Biochemist: The target is the putative HTH-type transcriptional regulator YgaV: MEQKSRQIAKLLRVLANEYRLLILCELIKEPKTVGALGEKINSISQPALSQHLSLLKAHGILDSSKSGQSVTYFLADSRVREIIALLKEHYCEQDE

The starting nanobody, numbered sequentially, is: QVQLVESGGGLVQTGDSLRLSCAASGRTSSIYQMGWFRQAPGKERELVAAIDLLGGRTYYADFAKGRFTISRDNAKNMLYLRMSSLKPEDTAVYYCAAVAYDPSRGPYGASMYWGQGTQVTVSS

Modelled complex:
């Protein structure tokens, strides 16, 4: 029997990073390419951004969609979307 | 599963207006976000405008603000992009996109769907 509190703690540890939270705040607005994310989150390098994206994707929090040669990231977990929306509403109002 | 079909593209002159349409079919009640992207040859695909169906908020790329309007007809499952004051720089294939709940990816999963695109060409 899987313990739900352990799963929640694991999720929160993944979310507990300034840049991962910034990535999620941008993706709640609309899906974005890595280039578009880099323009918004320009305080870290592209390799560091890509590492954060890979981590979030590995945990199922976001995913990428390919159409033609274009790769676009989007929020792939509806619960995480709701958590980020709540946090943005109360704490993170940078993109008005 | 969601299918998206764009229409309304064509050849126009600088300063003209166009309205793009996107017909959504399939599991349309599961869609929670829709948008328009565009891609010019040799360039990365970029957002034009998006609409969040859960909250009704709209988002526009900087180049689109003041010239383009995204709207939706929920009853007809149609997404529109009204483009005015068109410039040669707006020449691109325009794609309709949707993000929808997808139970095949787990009970809380989502998938992103794309149309095949419609060409807009703006001549000087």
């Amino acid at each position: 029997m899987e313990q739900k509190s352990r799963q929640i703690a694991k999720l929160l540890r993944v979310l507990a990073n300034e840049y991962r939270l910034l990535i999620l705040c941008e993706l709640i607005k609309e899906p974005k390419t890595v280039g578009a994310l880099g323009e918004k989150i320009n305080s870290i390098s592209q390799p560091a951004l890509s590492q954060h994206l890979s981590l979030l994707k590995a945990h199922g929090i976001l995913d990428s969609s390919k159409s033609g040669q274009s790769v676009t990231y989007f929020l792939a977990d509806s619960r995480v979307r709701e958590i980020i929306a709540l946090l943005k509403e109360h704490y993170c109002e940078q993109d008005e | 599963q969601v299918q998206l079909v764009e229409s309304g593209g064509g050849l126009v002159q600088t300063g003209d207006s166009l309205r793009l349409s996107c017909a959504a079919s399939g599991r349309t009640s599961s869609i929670y976000q829709m948008g328009w992207f565009r891609q010019a040859p040799g360039k990365e695909r970029e957002l034009v405008a998006a609409i969040d169906l859960l909250g009704g908020r709209t988002y526009y790329a900087d180049f689109a603000k003041g010239r383009f309007t995204i709207s939706r007809d929920n009853a007809k499952n149609m997404l529109y992009l009204r483009m005015s004051s068109l410039k040669p720089e707006d020449t691109a294939v325009y794609y309709c996109a949707a993000v929808a709940y997808d139970p095949s990816r787990g009970p809380y999963g989502a998938s992103m769907y794309w149309g095949q695109g419609t060409q807009v060409t703006v001549s000087s």

Structural biologist: All structures and binding outcomes here are computed predictions rather than measurements.

Biochemist: What outcome would you anticipate from p.Leu54Glu in the binder's CDR2?

Structural biologist: A predicted improvement, so this design becomes the parent sequence. Both residues only graze Arg81 on a target helix, but a polar side chain probably suits that charged neighbour better.

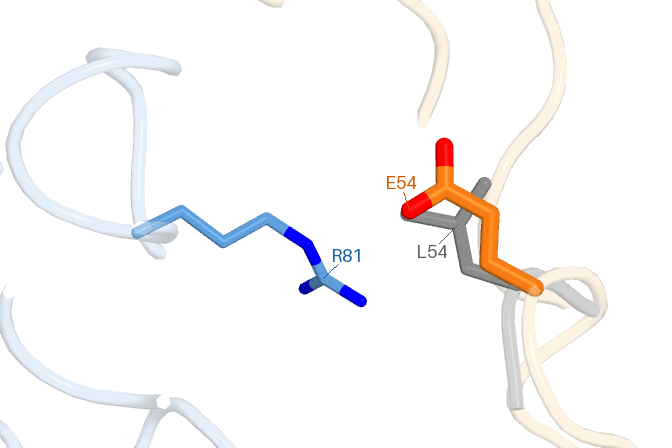
The p.Leu54Glu site, with the old side chain gray, the new one orange and target Arg81 blue. The close-ups each come from a single predicted structure, whose polar contacts are dashed; the text goes by what most predictions agree on, which may be fewer bonds.

Biochemist: Imagine the parent sequence with only p.Val99Tyr added, in CDR3. How does affinity compare?

Structural biologist: Predicted affinity is far lower. Valine rests against Phe74 on a target strand, whereas the tyrosine design cannot be placed reliably. The ring may be too bulky.

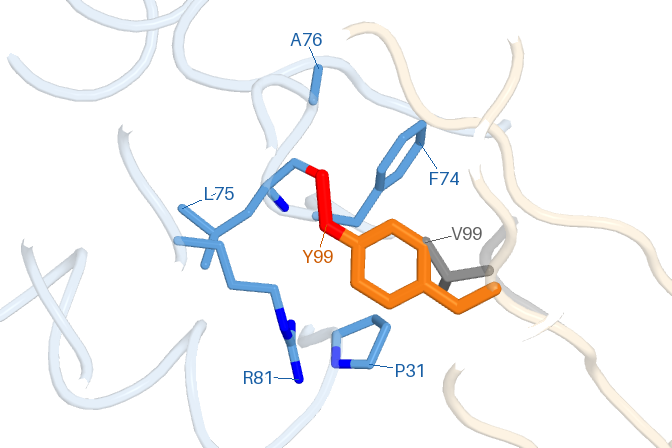
The p.Val99Tyr site with target Pro31, Phe74 and Leu75.

Biochemist: In which direction does p.Arg105Tyr in CDR3 push binding?

Structural biologist: Downward, in the prediction. Arginine forms a salt bridge with Asp63 on a target strand. Uncharged tyrosine cannot replace that pairing and finds no lasting contact.

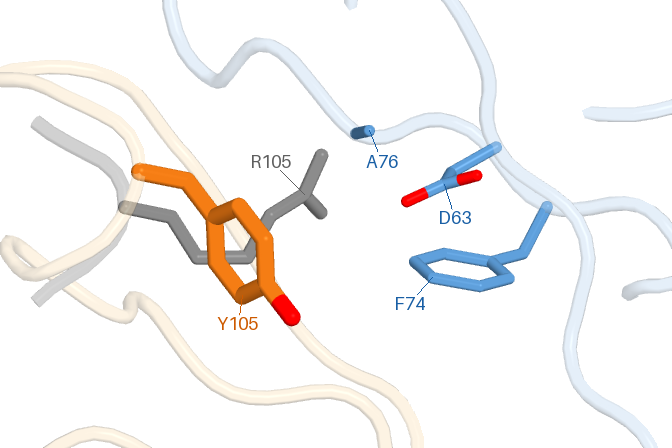
The p.Arg105Tyr site with target Asp63, Phe74 and Ala76.

Biochemist: Does p.Ala110Asp in CDR3 disrupt association?

Structural biologist: Yes, modelled association is severely disrupted. Alanine nestles against target loop residue Ala76, their backbones hydrogen-bonded. With aspartate, no dependable binding arrangement emerges, perhaps because this close approach leaves little room.

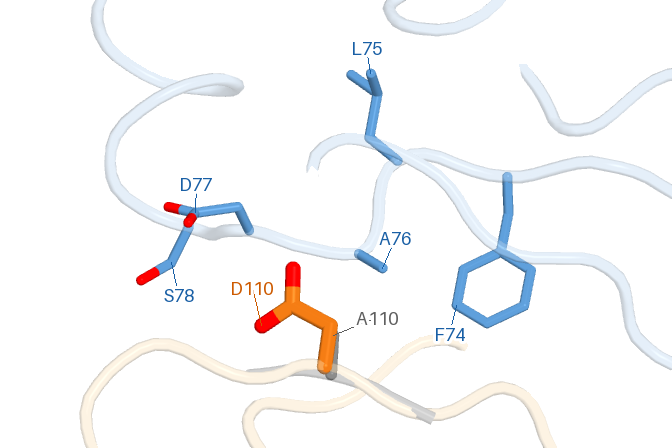
The p.Ala110Asp site with target Phe74, Ala76 and Asp77.

Biochemist: What does p.Glu54Tyr in CDR2 do to affinity?

Structural biologist: It lowers predicted affinity. Glutamate brushes target Arg81, while tyrosine has no consistent partner. Like leucine, it may be too hydrophobic for this spot.

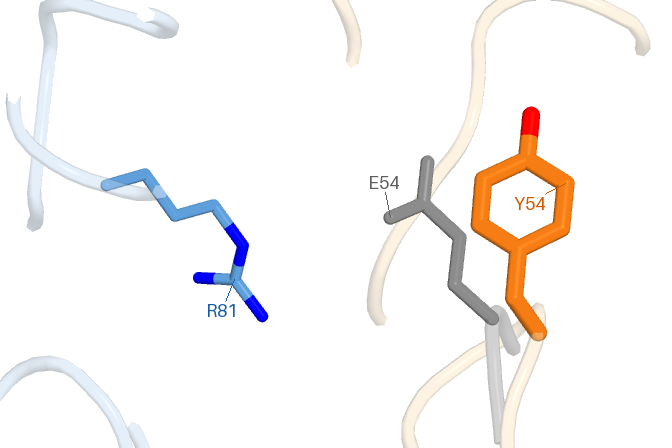
The p.Glu54Tyr site with target Arg81.

Biochemist: Is p.Tyr108Glu in CDR3 a favourable mutation?

Structural biologist: No, it is predicted to be strongly unfavourable. Tyrosine lies against Arg79 on a target helix and shares a backbone hydrogen bond with target Ser78. The glutamate design's placement is too uncertain to show why it suffers.

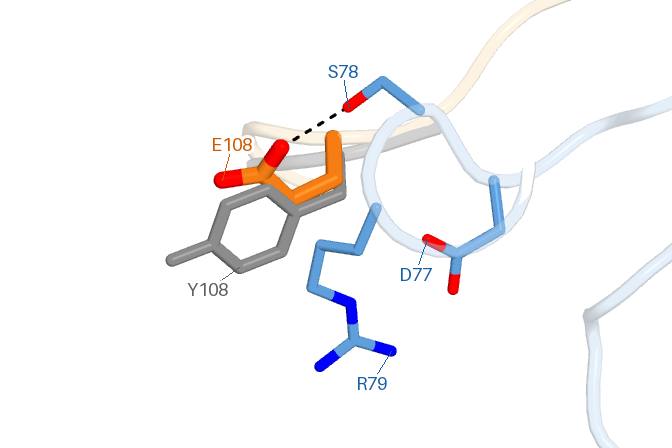
The p.Tyr108Glu site with target Asp77, Ser78 and Arg79.

Biochemist: What would you anticipate from p.Tyr108Gln at the same position?

Structural biologist: A decline in predicted binding. Glutamine keeps both of those contacts and adds a side-chain hydrogen bond to target Ser78. The contacts do not explain the decline, though an added hydrogen bond need not repay the cost of shedding water.

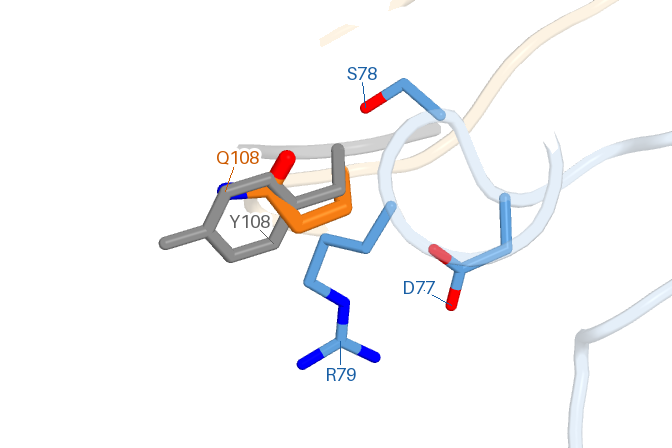
The p.Tyr108Gln site with target Asp77, Ser78 and Arg79.

Biochemist: Suppose a design differs from the parent sequence only by p.Ala110Trp in CDR3. How does it compare?

Structural biologist: Its computed affinity is much lower. Alanine fits closely against target Ala76, but tryptophan yields no trustworthy complex. Together with aspartate, this suggests that the backbone pairing needs a small side chain.

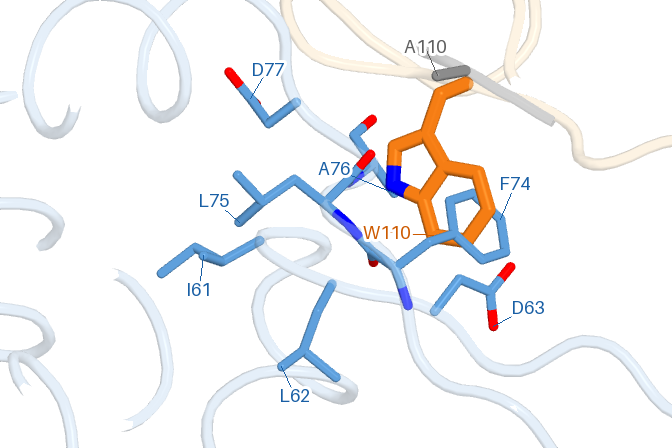
The p.Ala110Trp variant laid onto the earlier design's pose, with target Asp63, Phe74 and Ala76.

Biochemist: Which way does p.Gln33Trp in CDR1 move binding?

Structural biologist: Sharply upward in the prediction, and it joins the parent sequence. Glutamine's hydrogen bond to the target's Lys29 backbone gives way to packing against target loop residues Glu30 and Pro31.

The broad ring probably covers that loop well enough to outweigh losses elsewhere: binder Tyr32, Phe37 and Tyr59 give up contacts with target Leu75, Pro31 and Lys29, respectively.

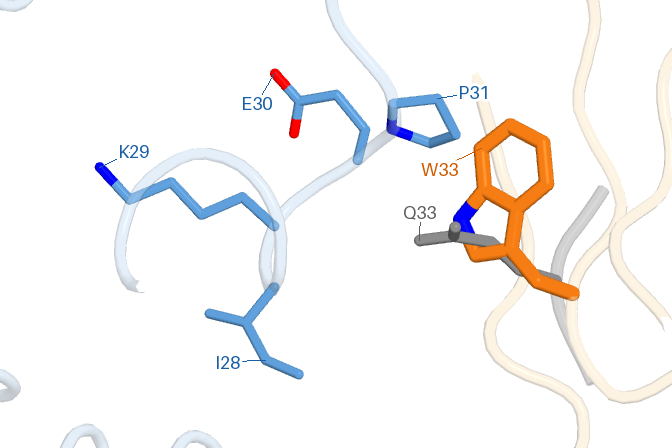
The p.Gln33Trp site with target Lys29, Glu30 and Pro31.

Biochemist: Does p.Tyr32Ser, next door in CDR1, disrupt association?

Structural biologist: Yes, predicted association weakens. Tyrosine leans on target Arg81, which serine seems too short to reach. Binder Tyr101 also loses its hydrogen bond to that arginine, so Tyr32 may help position it.

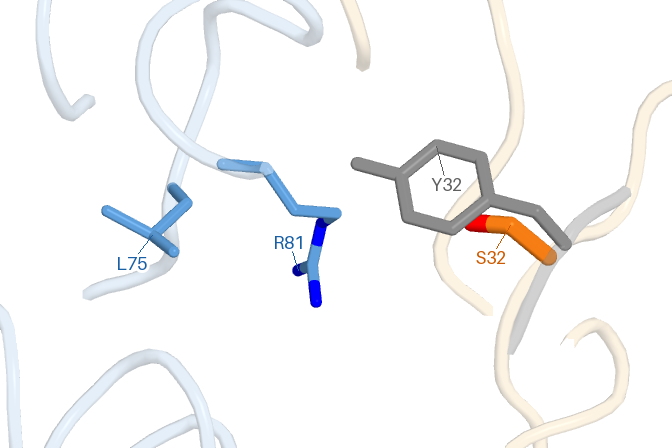
The p.Tyr32Ser site with target Leu75 and Arg81.

Biochemist: What does p.Tyr108Glu do to affinity now that the binder carries Trp33?

Structural biologist: It lowers computed affinity. This time glutamate retains tyrosine's contacts with target Ser78 and Arg79 and adds a hydrogen bond to Ser78. Binder framework residue Glu44 loses its hold on target Thr33, which may contribute, but the local contacts offer no explanation.

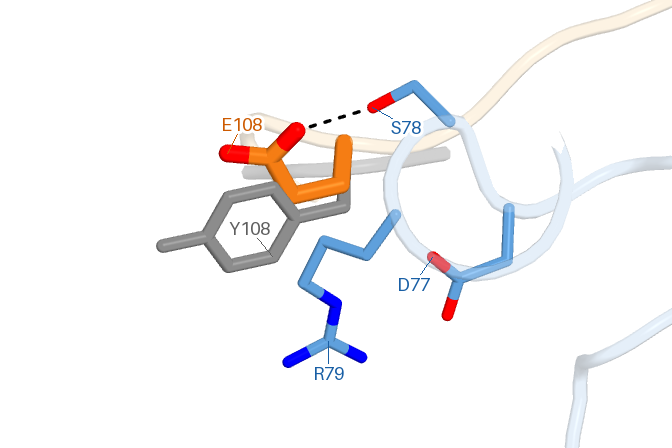
The p.Tyr108Glu site with target Asp77, Ser78 and Arg79.

Biochemist: Could you say whether p.Met112Phe in CDR3 is favourable?

Structural biologist: It is highly unfavourable in the model. Methionine fits among target Pro31, Ser65, Thr72 and Phe74. Phenylalanine loses Thr72, while binder Arg45 and Trp114 lose their packing against target Ser70 and Thr72, respectively. A rigid ring probably cannot follow this surface as a flexible chain does.

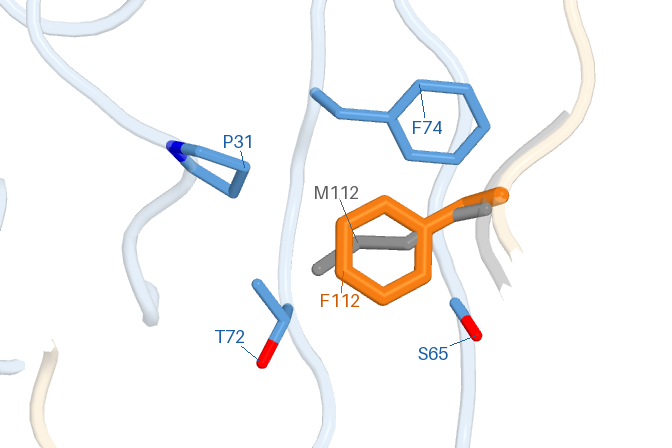
The p.Met112Phe site with target Pro31, Ser65, Thr72 and Phe74.

Biochemist: What outcome do you expect from p.Ser111Leu in CDR3?

Structural biologist: A large predicted decline. Either residue merely skims target Phe74, and binder Tyr32 even gains a hydrogen bond to the target's Leu75 backbone. The contacts leave this result unexplained.

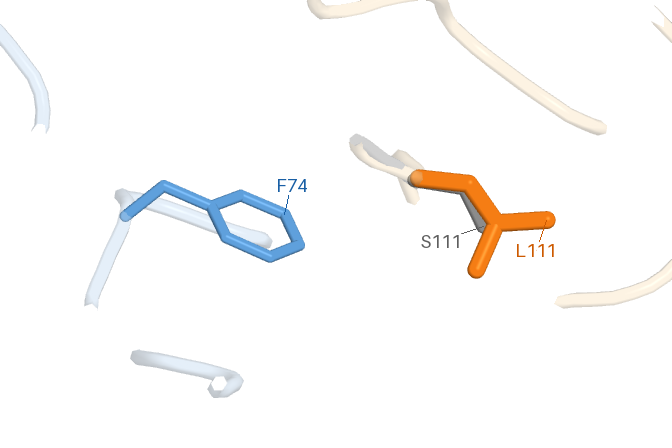
The p.Ser111Leu site with target Phe74.

Biochemist: Picture the parent sequence with just p.Glu54Ser in CDR2. How does affinity compare?

Structural biologist: Predicted affinity is roughly unchanged, and Glu54 stays. Glutamate now forms a salt bridge with target Arg81, which serine hardly reaches. The bridge therefore seems dispensable, and avoiding hydrophobic bulk may matter more than charge.

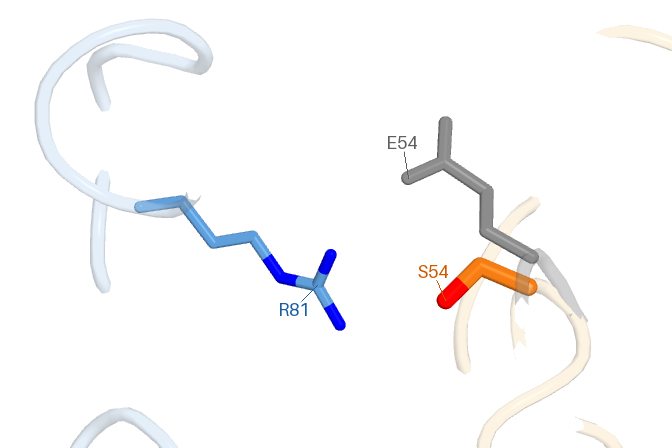
The p.Glu54Ser site with target Arg81.

Biochemist: In which direction does p.Trp33Val in CDR1 push binding?

Structural biologist: Steeply downward, as modelled. Tryptophan covers target Glu30 and Pro31, whereas valine only brushes Pro31 and Arg81, and binder Tyr101 loses its bond to Arg81. New contacts from binder Tyr32 and Phe37 apparently cannot replace the large ring.

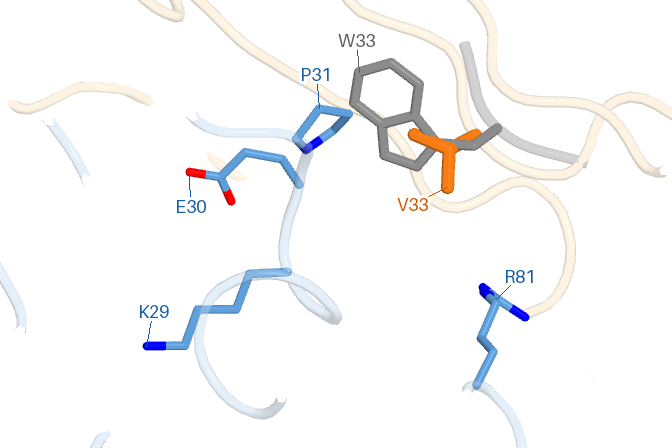
The p.Trp33Val site with target Glu30, Pro31 and Arg81.

Biochemist: Does p.Val99Asp in CDR3 disrupt association?

Structural biologist: Yes, the predicted disruption is severe. Valine now sits lightly against target Pro31 and Phe74, and the aspartate design has no reliable placement. Putting a charge beside these nonpolar residues is probably costly.

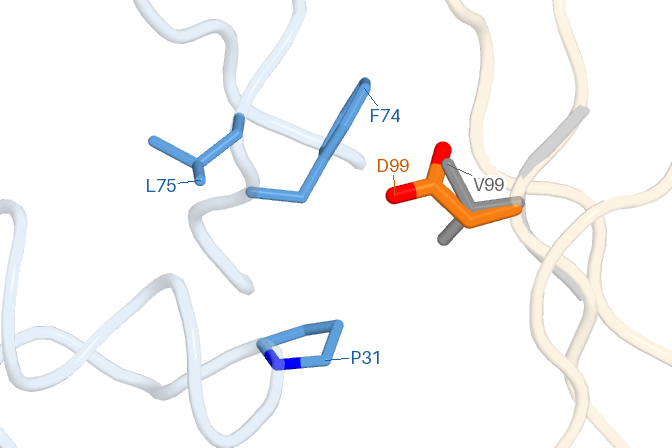
The p.Val99Asp variant laid onto the earlier design's pose, with target Pro31, Phe74 and Leu75.

Biochemist: What does p.Gly109Arg in CDR3 do to affinity?

Structural biologist: It raises predicted affinity and enters the parent sequence. Glycine scarcely meets target Ala76. Arginine lies against target Gly60 and Ala76, hydrogen-bonds to both backbones and forms a salt bridge with target Asp77. Its reach and charge seem to suit these loops, although binder Glu44 loses contact with target Thr33.

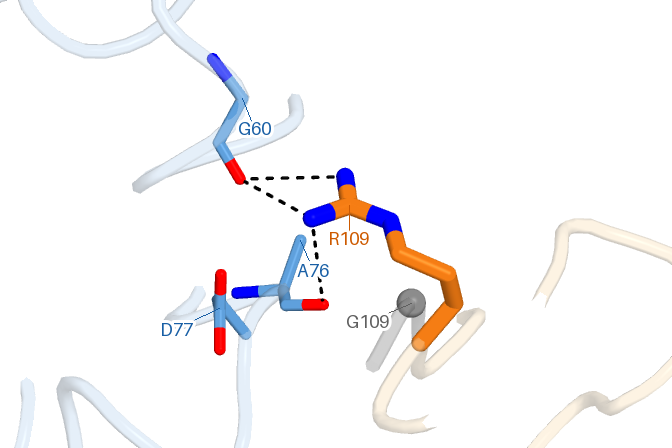
The p.Gly109Arg site with target Gly60, Ala76 and Asp77.

Biochemist: Is p.Trp33Met in CDR1 a favourable mutation?

Structural biologist: No, it is computed to be unfavourable. Methionine keeps the contact with target Glu30 but loses Pro31. Binder Phe37 picks up that proline and binder Glu44 regains target Thr33, yet tryptophan's flat face appears to serve better.

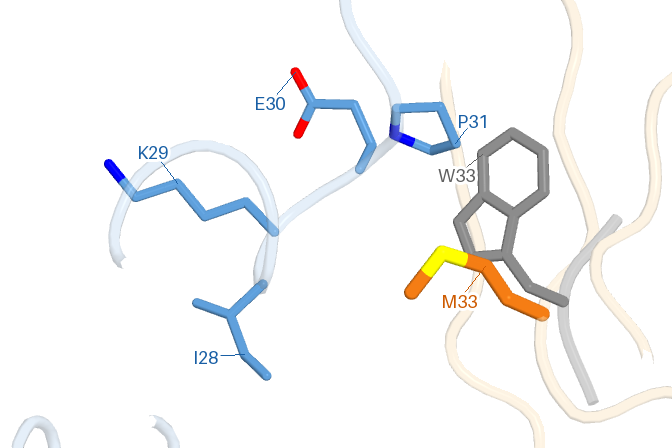
The p.Trp33Met site with target Lys29, Glu30 and Pro31.

Biochemist: What would you anticipate from p.Tyr108Asn in CDR3?

Structural biologist: Essentially no change in predicted binding, so Tyr108 stays. Asparagine preserves the backbone-mediated bonds to target Ser78 and the packing against target Arg79. A ring thus seems unnecessary, though it remains unclear why glutamine and glutamate fare worse.

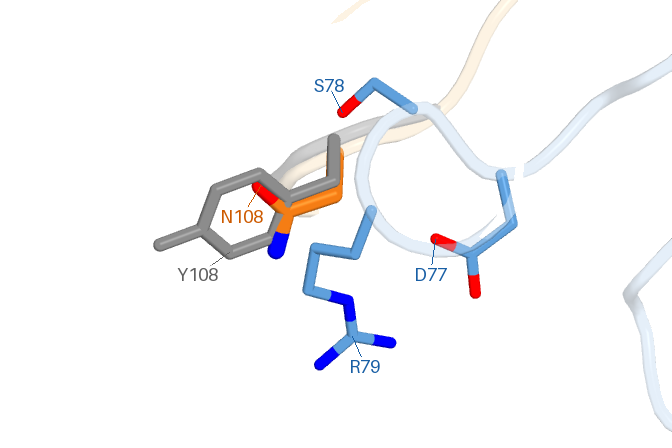
The p.Tyr108Asn site with target Asp77, Ser78 and Arg79.

Biochemist: Which design is best overall?

Structural biologist: The one carrying p.Gln33Trp/p.Leu54Glu/p.Gly109Arg, predicted to bind far better than the starting nanobody: QVQLVESGGGLVQTGDSLRLSCAASGRTSSIYWMGWFRQAPGKERELVAAIDLEGGRTYYADFAKGRFTISRDNAKNMLYLRMSSLKPEDTAVYYCAAVAYDPSRGPYRASMYWGQGTQVTVSS

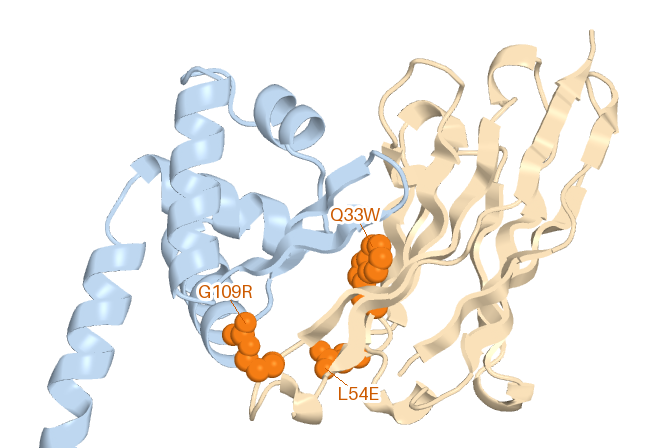
The final complex, with the target pale blue, the binder pale orange and side chains that differ from the start as orange spheres.

Biochemist: What does this target want from a binder?

Structural biologist: The predictions favour a CDR3 whose backbone pairs with target Ala76 and Ser78, using a small alanine at binder position 110 and tyrosine or asparagine at 108. Binder Arg105 and Arg109 complement target Asp63 and Asp77, while flexible Met112 and compact Val99 suit the surface around target Pro31 and Phe74.

They also favour tryptophan at binder position 33 over target Glu30 and Pro31, with tyrosine at 32 and glutamate or serine at 54 near target Arg81. Binder framework residues Arg45 and Trp114 hydrogen-bond to target Ser67 and Ser65, though no mutation tests them.

In the binder, the predictions argue against bulk or negative charge at 99 and 110, hydrophobic bulk at 54, smaller residues at 32 and 33, tyrosine at 105, glutamate or glutamine at 108, leucine at 111 and phenylalanine at 112.